Shaping a nanobody against a Tc1-like transposase DDE domain protein

Our starting design is a nanobody of 113 residues, modelled against a helix and a neighbouring strand of its target, a Tc1-like transposase DDE domain-containing protein from Streptomycetaceae. Every structure and outcome here is a computed prediction, with no laboratory measurement behind it.

Target sequence: MIGLYLDPPGGAVVLSIDEKTQIQALDRTQPVLPVAFGASEKRTADYVRHGTTNLFAALNVTTGEVLGECKPSRNGKDFLAFLKKAVKPHAGKDIHVVLDNLSTHTTPEVKEWLAKNPHVHFHFTPVGSSWLNQIEIWFGLLTRQSIRRGTFASVNVLIKQIRDYINTWNTTAKPFTWTATAGDVLAKVRLVATNAKKLVNNNAN

Starting nanobody: EVQLVESGGGVVQPGGSLRLSCVASRIDDDIDGIAWYRQTPGNQRDWLATITDTGSTYYADSVKGRFTVSRDNAKNTVYLQMNSLRPEDTALYYCRDVLYNYWGQGTLVTVSS

Predicted complex (target, then binder):
Amino acid sequence: MIGLYLDPPGGAVVLSIDEKTQIQALDRTQPVLPVAFGASEKRTADYVRHGTTNLFAALNVTTGEVLGECKPSRNGKDFLAFLKKAVKPHAGKDIHVVLDNLSTHTTPEVKEWLAKNPHVHFHFTPVGSSWLNQIEIWFGLLTRQSIRRGTFASVNVLIKQIRDYINTWNTTAKPFTWTATAGDVLAKVRLVATNAKKLVNNNAN
Amino acid sequence: EVQLVESGGGVVQPGGSLRLSCVASRIDDDIDGIAWYRQTPGNQRDWLATITDTGSTYYADSVKGRFTVSRDNAKNTVYLQMNSLRPEDTALYYCRDVLYNYWGQGTLVTVSS
């Protein structure tokens, strides 16, 4: 898993794929009051909820480019349709897909498609290892920089703002790893392993 | 998690036949879809054939009609039957779990007189 991010196979493409579910189109009816830092309970402004959408997204780990598609549902057929779109630009290359192990990602239709497309390789993240899936970091940026700063009179307005965020992101896209060195990632991995060994040794006392 | 082991490689004359096996190393693990690849020195691995967990088969054009992939679920084994072997079929042969992307260690096939 980590080796795909740090030293991908030559000529291969690495995609980080996930879904962000139940993104709400919130319409603020009053000015948003400043949130006091350190307050034990934040006062919520009145909102009108106009519906939700789901977002499928693929991050090209090498380029930092994002492909995104909003859908009203996120079933296995939606996933497979999105996966086909995400891999299509990379014809002729080996494609490594980092994703979580959900039942919608392991349907008979996905398995059959993988059998027909032997250049596509799934790499499932372990349970509780969302920090290994770089698209989750990007979802955090989308939420903080776009969704939480907006007001949306409809789901279609929300979808347009998500598309606009992606288009802007892609004009200056760079790999996430430019903000962290390979040494920084390996140090975090070593620290986790060291702390786990420390914990086991202390319990053995 | 599935651990895969290839066997059945060896030396065979041109025009000959050979059957490779791919097994899961743990008796309680069921194998899923399995794809066969081969690799010559200095080249990328080439896909040859795939068999799904339900028995559907797919072949690369270069081996259609000569190679047949099959499975025996009772033995938790996938086979690659290679007929009409040519010197250019000389390679290290690998099996891969299609869904979870686990690889075997490879088994060497040499086709020479």
């Amino acid at each position: 898993m980590i080796g795909l991010y740090l030293d991908p196979p030559g000529g291969a493409v690495v995609l980080s794929i996930d879904e962000k579910t139940q993104i709400q189109a919130l319409d603020r009816t009053q000015p948003v009051l400043p949130v006091a830092f350190g307050a034990s309970e934040k006062r919520t402004a009145d909102y009108v909820r106009h519906g939700t959408t789901n977002l499928f997204a693929a991050l090209n780990v090498t380029t930092g480019e994002v492909l995104g598609e909003c859908k009203p549902s996120r079933n296995g057929k939606d996933f497979l349709a999105f996966l086909k779109k995400a891999v299509k630009p990379h014809a002729g290359k080996d494609i490594h897909v980092v994703l979580d192990n959900l039942s919608t990602h392991t349907t008979p239709e996905v398995k059959e498609w993988l059998a027909k497309n032997p250049h596509v390789h799934f790499h499932f993240t372990p349970v509780g290892s969302s920090w290994l899936n770089q698209i989750e970091i990007w979802f955090g940026l989308l939420t903080r920089q776009s969704i939480r700063r907006g007001t949306f009179a409809s789901v279609n307005v929300l979808i347009k703002q998500i598309r606009d965020y992606i288009n802007t992101w892609n004009t200056t896209a760079k790999p996430f790893t430019w903000t962290a060195t390979a040494g920084d990632v390996l140090a975090k991995v070593r620290l986790v392993a060291t702390n786990a060994k420390k914990l086991v040794n202390n319990n053995a006392n | 998690e599935v651990q895969l082991v290839e066997s059945g490689g060896g030396v065979v004359q041109p025009g000959g036949s050979l059957r490779l096996s791919c097994v899961a190393s743990r008796i309680d693990d069921d194998i899923d879809g399995i794809a066969w690849y081969r690799q010559t020195p200095g080249n990328q691995r080439d896909w040859l054939a795939t068999i799904t967990d339900t028995g559907s088969t797919y072949y690369a054009d270069s081996v259609k009609g000569r190679f047949t992939v099959s499975r025996d679920n009772a033995k938790n084994t996938v086979y690659l039957q290679m007929n009409s072997l040519r010197p250019e079929d000389t390679a290290l042969y690998y099996c891969r779990d299609v869904l979870y992307n686990y690889w075997g260690q490879g088994t060497l096939v040499t086709v020479s007189s």

Residues are numbered sequentially along each chain, not by an antibody scheme. Along the helix, the binder's D32 in CDR1 and D53 in CDR2 form salt bridges with target K111. Binder T50 rests on target A115, and binder Y58 lies across target E112, A115 and K116. The nanobody's framework residues Y37 and W47 meet the target loop at P118. CDR3 reaches the strand, where binder R96 and N101 hydrogen bond to target H121, and binder L99 and Y100 lean on target F124.

Each step changes the binder, starting from the best design so far, which we call the parent.

Problem: Can we make T50→F and R96→Q together without worrying about losing binding?

Solution: No, predicted binding drops sharply. In the parent, T50 in CDR2 sits against target A115, while R96 in CDR3 hydrogen bonds to target H121 and the backbone of P118 and V120. The variant cannot be placed reliably. Phenylalanine may crowd the helix, and glutamine lacks arginine's reach, but we cannot divide the blame.

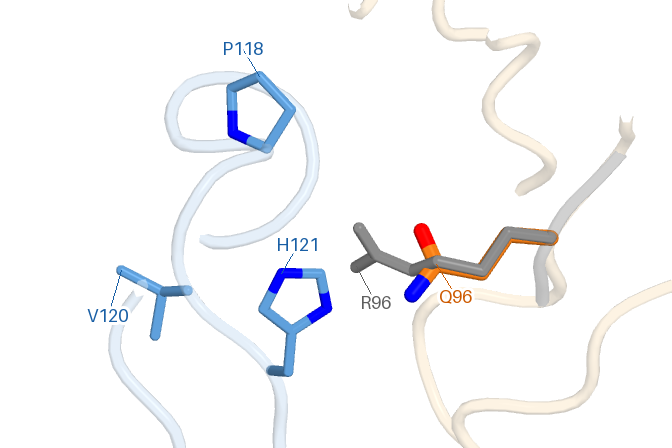
R96→Q is overlaid on the parent's pose, with the old side chain gray, the new one orange, and target P118, V120 and H121 blue. Dashes in these pictures mark polar contacts in a single prediction; the text goes by what most predictions agree on, which may be fewer bonds.

Problem: Does the L99→W variant bind less or more avidly than the parent?

Solution: Far less avidly, by prediction. L99 in CDR3 nestles among target T106, K111 and F124, between helix and strand. With tryptophan, no convincing binding arrangement emerges. Both residues are hydrophobic, so the likely trouble is the size and rigidity of the ring.

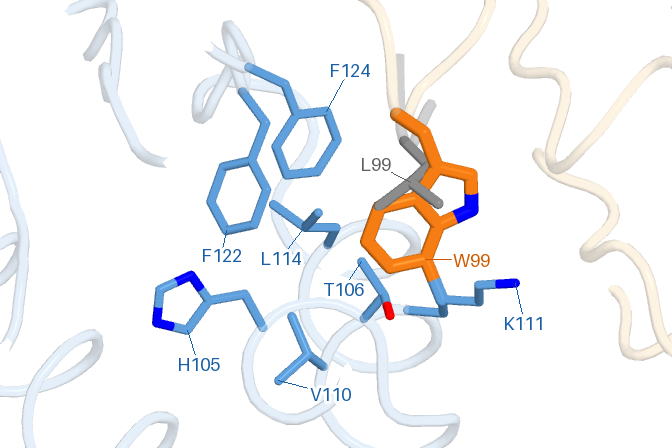
L99→W is shown among target residues including T106, K111, L114 and F124.

Problem: In which direction do D28→I and S56→N push binding?

Solution: Upward, the prediction says. Position 28 in CDR1 has no lasting contact with the target before or after. In CDR2, S56 only grazes target E112, whereas the longer asparagine hydrogen bonds to it. An amide donating to a carboxylate is a plausible source of the gain, though an indirect effect of I28 remains possible. Both changes enter the parent.

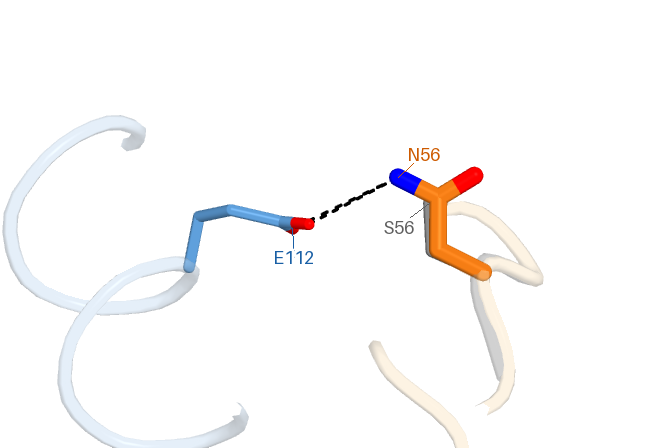
S56→N is shown beside target E112.

Problem: Is it safe for binding to make N56→H and Y58→H?

Solution: No, binding is expected to fall a long way. H56 still hydrogen bonds to target E112 and also presses against it. H58 stays on target A115 and K116, but gives up tyrosine's hydrogen bond and packing with E112. That suggests the shorter ring at 58 is costly, although neither change is tested alone.

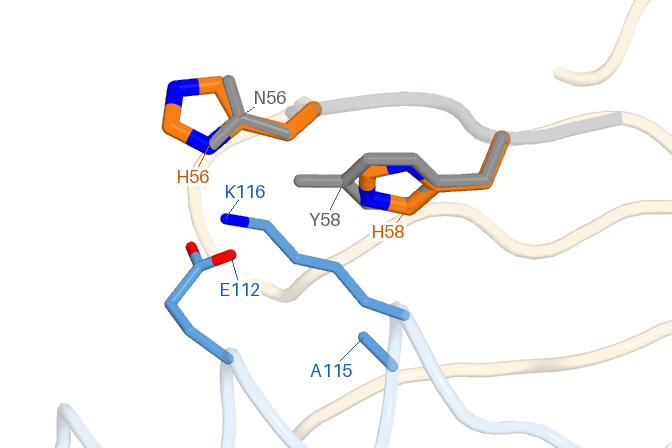
N56→H and Y58→H appear with target E112, A115 and K116, the parent overlaid on the variant's pose.

Problem: Would you expect the D32→Q variant to bind less or more avidly?

Solution: More avidly, as modelled. D32 in CDR1 lies against target K111 and forms a salt bridge with it, while Q32 makes a neutral hydrogen bond instead. These contacts alone do not explain the gain. Perhaps an amide is cheaper to draw out of water, and binder D53 already answers the lysine's charge. Q32 is carried forward.

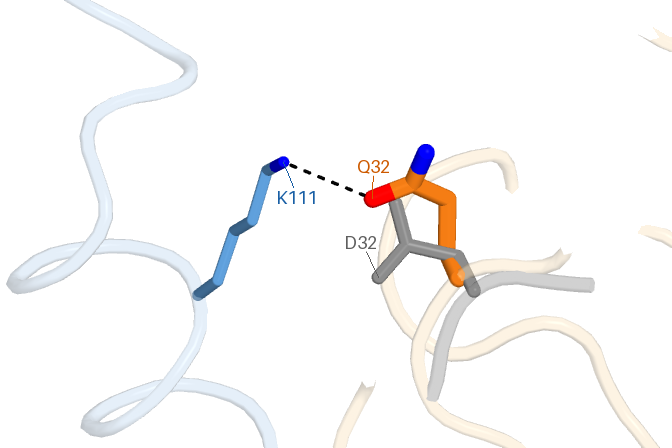
D32→Q is shown beside target K111.

Problem: Which way do Y58→W and R96→I move binding?

Solution: Steeply downward in the prediction, leaving no dependable model of the complex. Tryptophan lacks the hydroxyl that Y58 offers target E112, and it needs more room on the helix. Isoleucine's side chain cannot replace R96's hydrogen bonds to target H121 and the V120 backbone. Either change could be responsible.

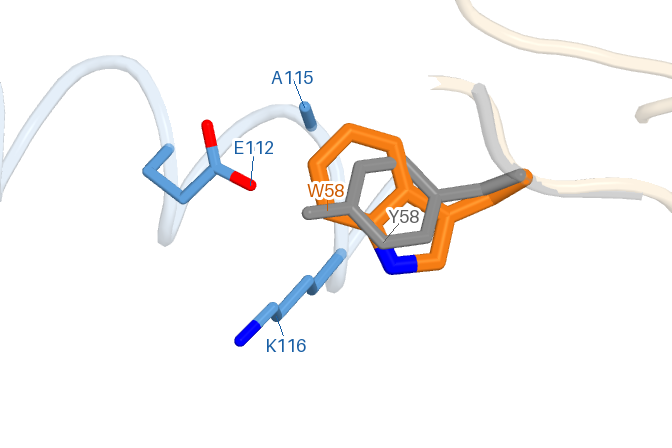
Y58→W is overlaid on the parent's pose near target E112, A115 and K116.

Problem: Can we introduce V98→T without giving up binding?

Solution: No, computed binding is much weaker. V98 in CDR3 touches target L114, and the threonine variant finds no settled position on the target. Threonine has nearly valine's shape but trades a methyl for a hydroxyl, which is probably unwelcome beside a leucine.

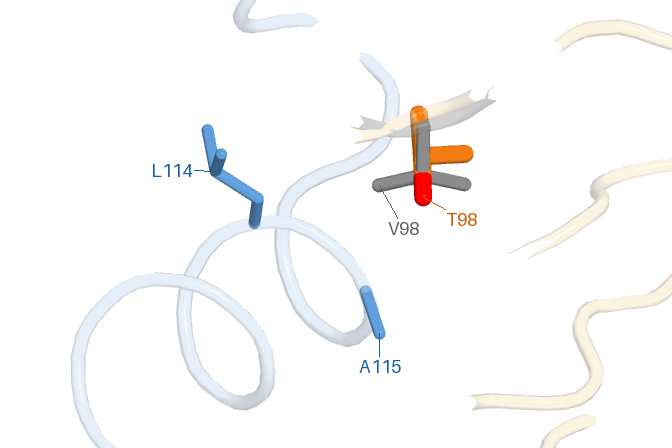
V98→T is overlaid on the parent's pose near target L114 and A115.

Problem: With T54→P and Y58→F, does the nanobody bind less or more avidly?

Solution: Much less avidly, by prediction, and its placement becomes uncertain. In the parent's CDR2, T54 only brushes target E112, while Y58 hydrogen bonds to it. Phenylalanine removes the donating hydroxyl, and proline may distort the loop. This step cannot separate the two effects.

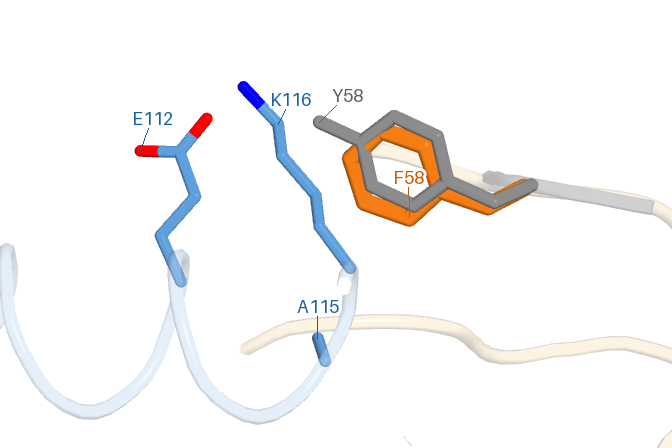
Y58→F is shown with target E112, A115 and K116.

Problem: In which direction does Y100→W push binding?

Solution: Downward, as computed. Y100 in CDR3 rests on target F124. Tryptophan keeps that contact and also reaches the target's own N101, in a loop, but binder V98 comes away from target L114. The larger ring may gain its new contact by shifting CDR3, so we keep tyrosine.

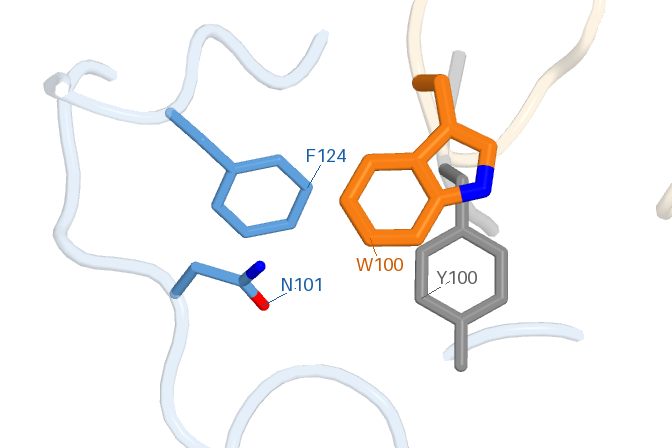
Y100→W is shown with target N101 and F124.

Problem: Could we order a variant with L99→F and N101→L and count on keeping binding?

Solution: No, predicted binding falls heavily, and no trustworthy pose remains. Phenylalanine may fit poorly where L99 sits among target T106, K111 and F124. Leucine's side chain cannot supply the hydrogen bond from binder N101 to target H121. The loss could come from either or both.

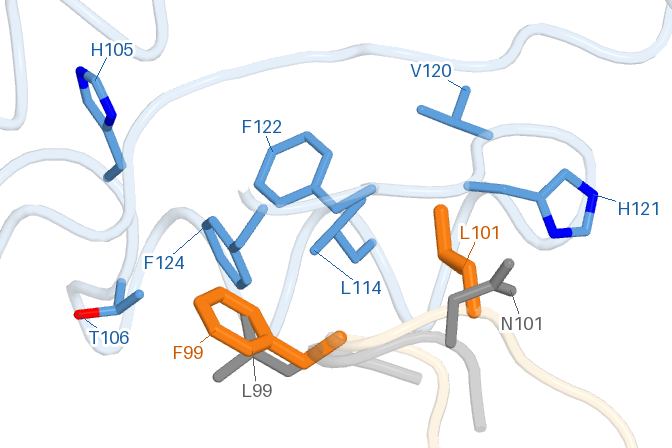
L99→F and N101→L are overlaid on the parent's pose near target residues including T106, H121 and F124.

Problem: Is the T52→S variant a less or more avid binder than the parent?

Solution: More avid, in the prediction. T52 in CDR2 hardly meets target E112 and A115, but serine hydrogen bonds to E112. Binder T54 now bonds to that glutamate too, and binder N56 settles against it. Dropping a methyl seems to let the loop gather around the carboxylate. The gain comes even though binder D53 now lies near the like-charged E112 and binder V98 loosens from target L114. S52 joins the parent.

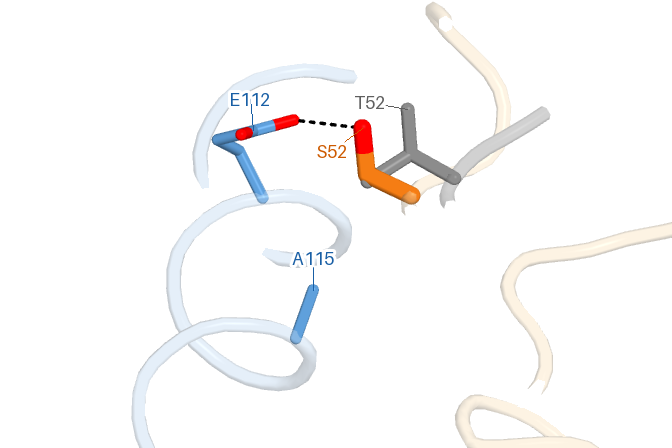
T52→S is shown with target E112 and A115.

Problem: Where do N56→L and L99→Y take binding?

Solution: Far downward, as modelled, with no clear docking position. Leucine cannot reproduce N56's side-chain hydrogen bond to target E112. Tyrosine brings a ring to the spot among target T106, K111 and F124. Crowding there would agree with the tryptophan and phenylalanine variants, though only tryptophan is tested alone.

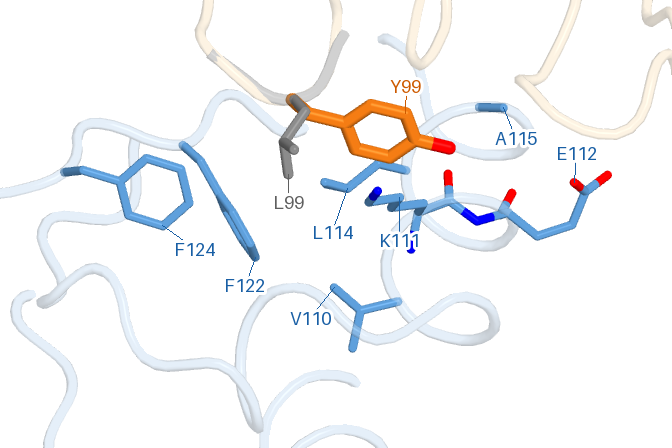
L99→Y is overlaid on the parent's pose near target residues including K111, L114, F122 and F124.

Problem: Can we make D53→M and N56→S at no cost to binding?

Solution: No, a large loss is predicted. M53 lies against target K111 but cannot form aspartate's salt bridge, and S56 only skims target E112, losing asparagine's hydrogen bond and packing. Elsewhere, binder V98 gains contact with target A115, while binder N101 no longer presses on target H121. Relieving the repulsion between D53 and E112 apparently does not repay the combined losses.

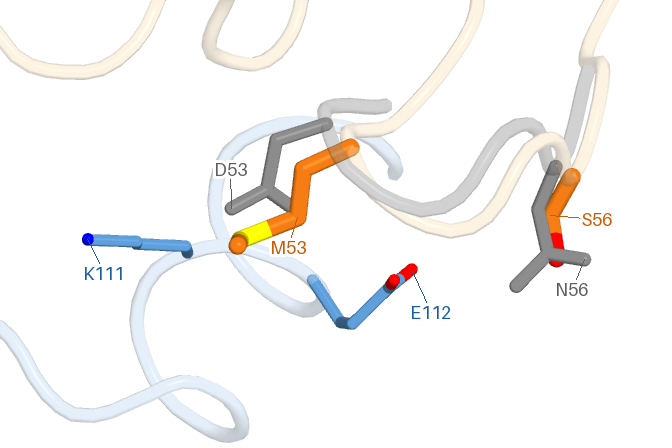
D53→M and N56→S are shown with target K111 and E112.

Problem: Does V98→L make the nanobody bind less or more avidly?

Solution: Far less avidly, according to the prediction. In this parent, V98 makes only glancing contact with target L114 and A115. Leucine sits more firmly on A115, but binder N101 loses its packing against target H121. The extra length may nudge CDR3 out of place.

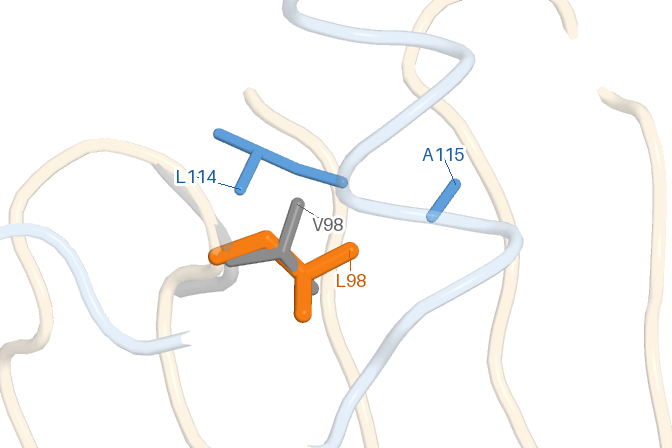
V98→L is shown with target L114 and A115.

Problem: Which way does V98→A push binding?

Solution: Strongly downward, as computed. Where valine brushes target L114 and A115, alanine brushes only L114, and binder D53 loses its salt bridge to target K111. Since smaller, larger and more polar replacements all fare badly, valine may help position the binder despite its light contact.

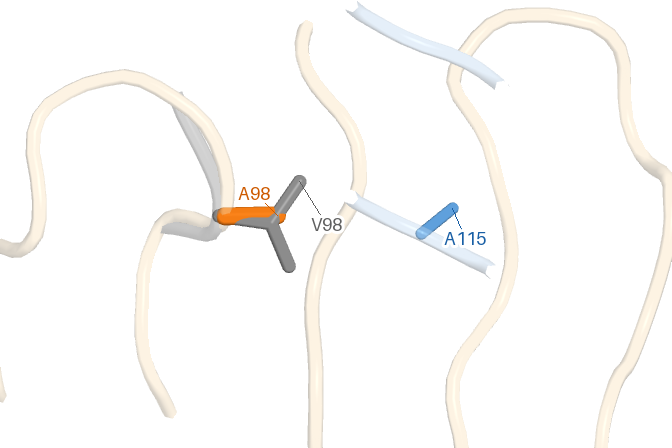
V98→A is shown beside target A115.

The best design overall carries D28→I, D32→Q, T52→S and S56→N. It is predicted to bind far better than the start, through a confidently modelled interface.

Final nanobody: EVQLVESGGGVVQPGGSLRLSCVASRIIDDIQGIAWYRQTPGNQRDWLATISDTGNTYYADSVKGRFTVSRDNAKNTVYLQMNSLRPEDTALYYCRDVLYNYWGQGTLVTVSS

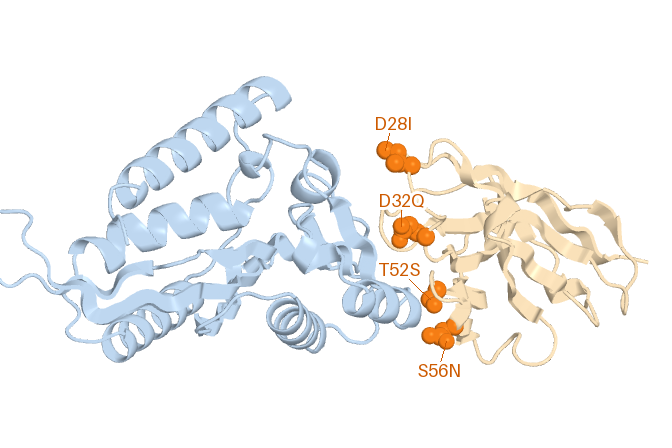
The final complex is shown with the target pale blue, the binder pale orange, and side chains that differ from the start as orange spheres.

What, then, does this target want? Along the helix, the predictions favor hydrogen bond donors around target E112, supplied by binder S52, T54, N56 and Y58, whose ring also covers target A115 and K116. At target K111, they favor a neutral amide at binder position 32, with the acidic D53 retained. Binder T50 rests on target A115, and framework Y37 and W47 hold target P118, though none of these is tested alone.

Toward the strand, the favored design keeps the polar binder residues R96 and N101 on target H121, binder L99 and Y100 on target F124, and valine at binder position 98. The predictions argue against aromatic rings at 99, tryptophan at 100, and altering the size or polarity of 98. Paired changes also caution against removing the hydrogen bonding groups at binder positions 56, 58, 96 and 101.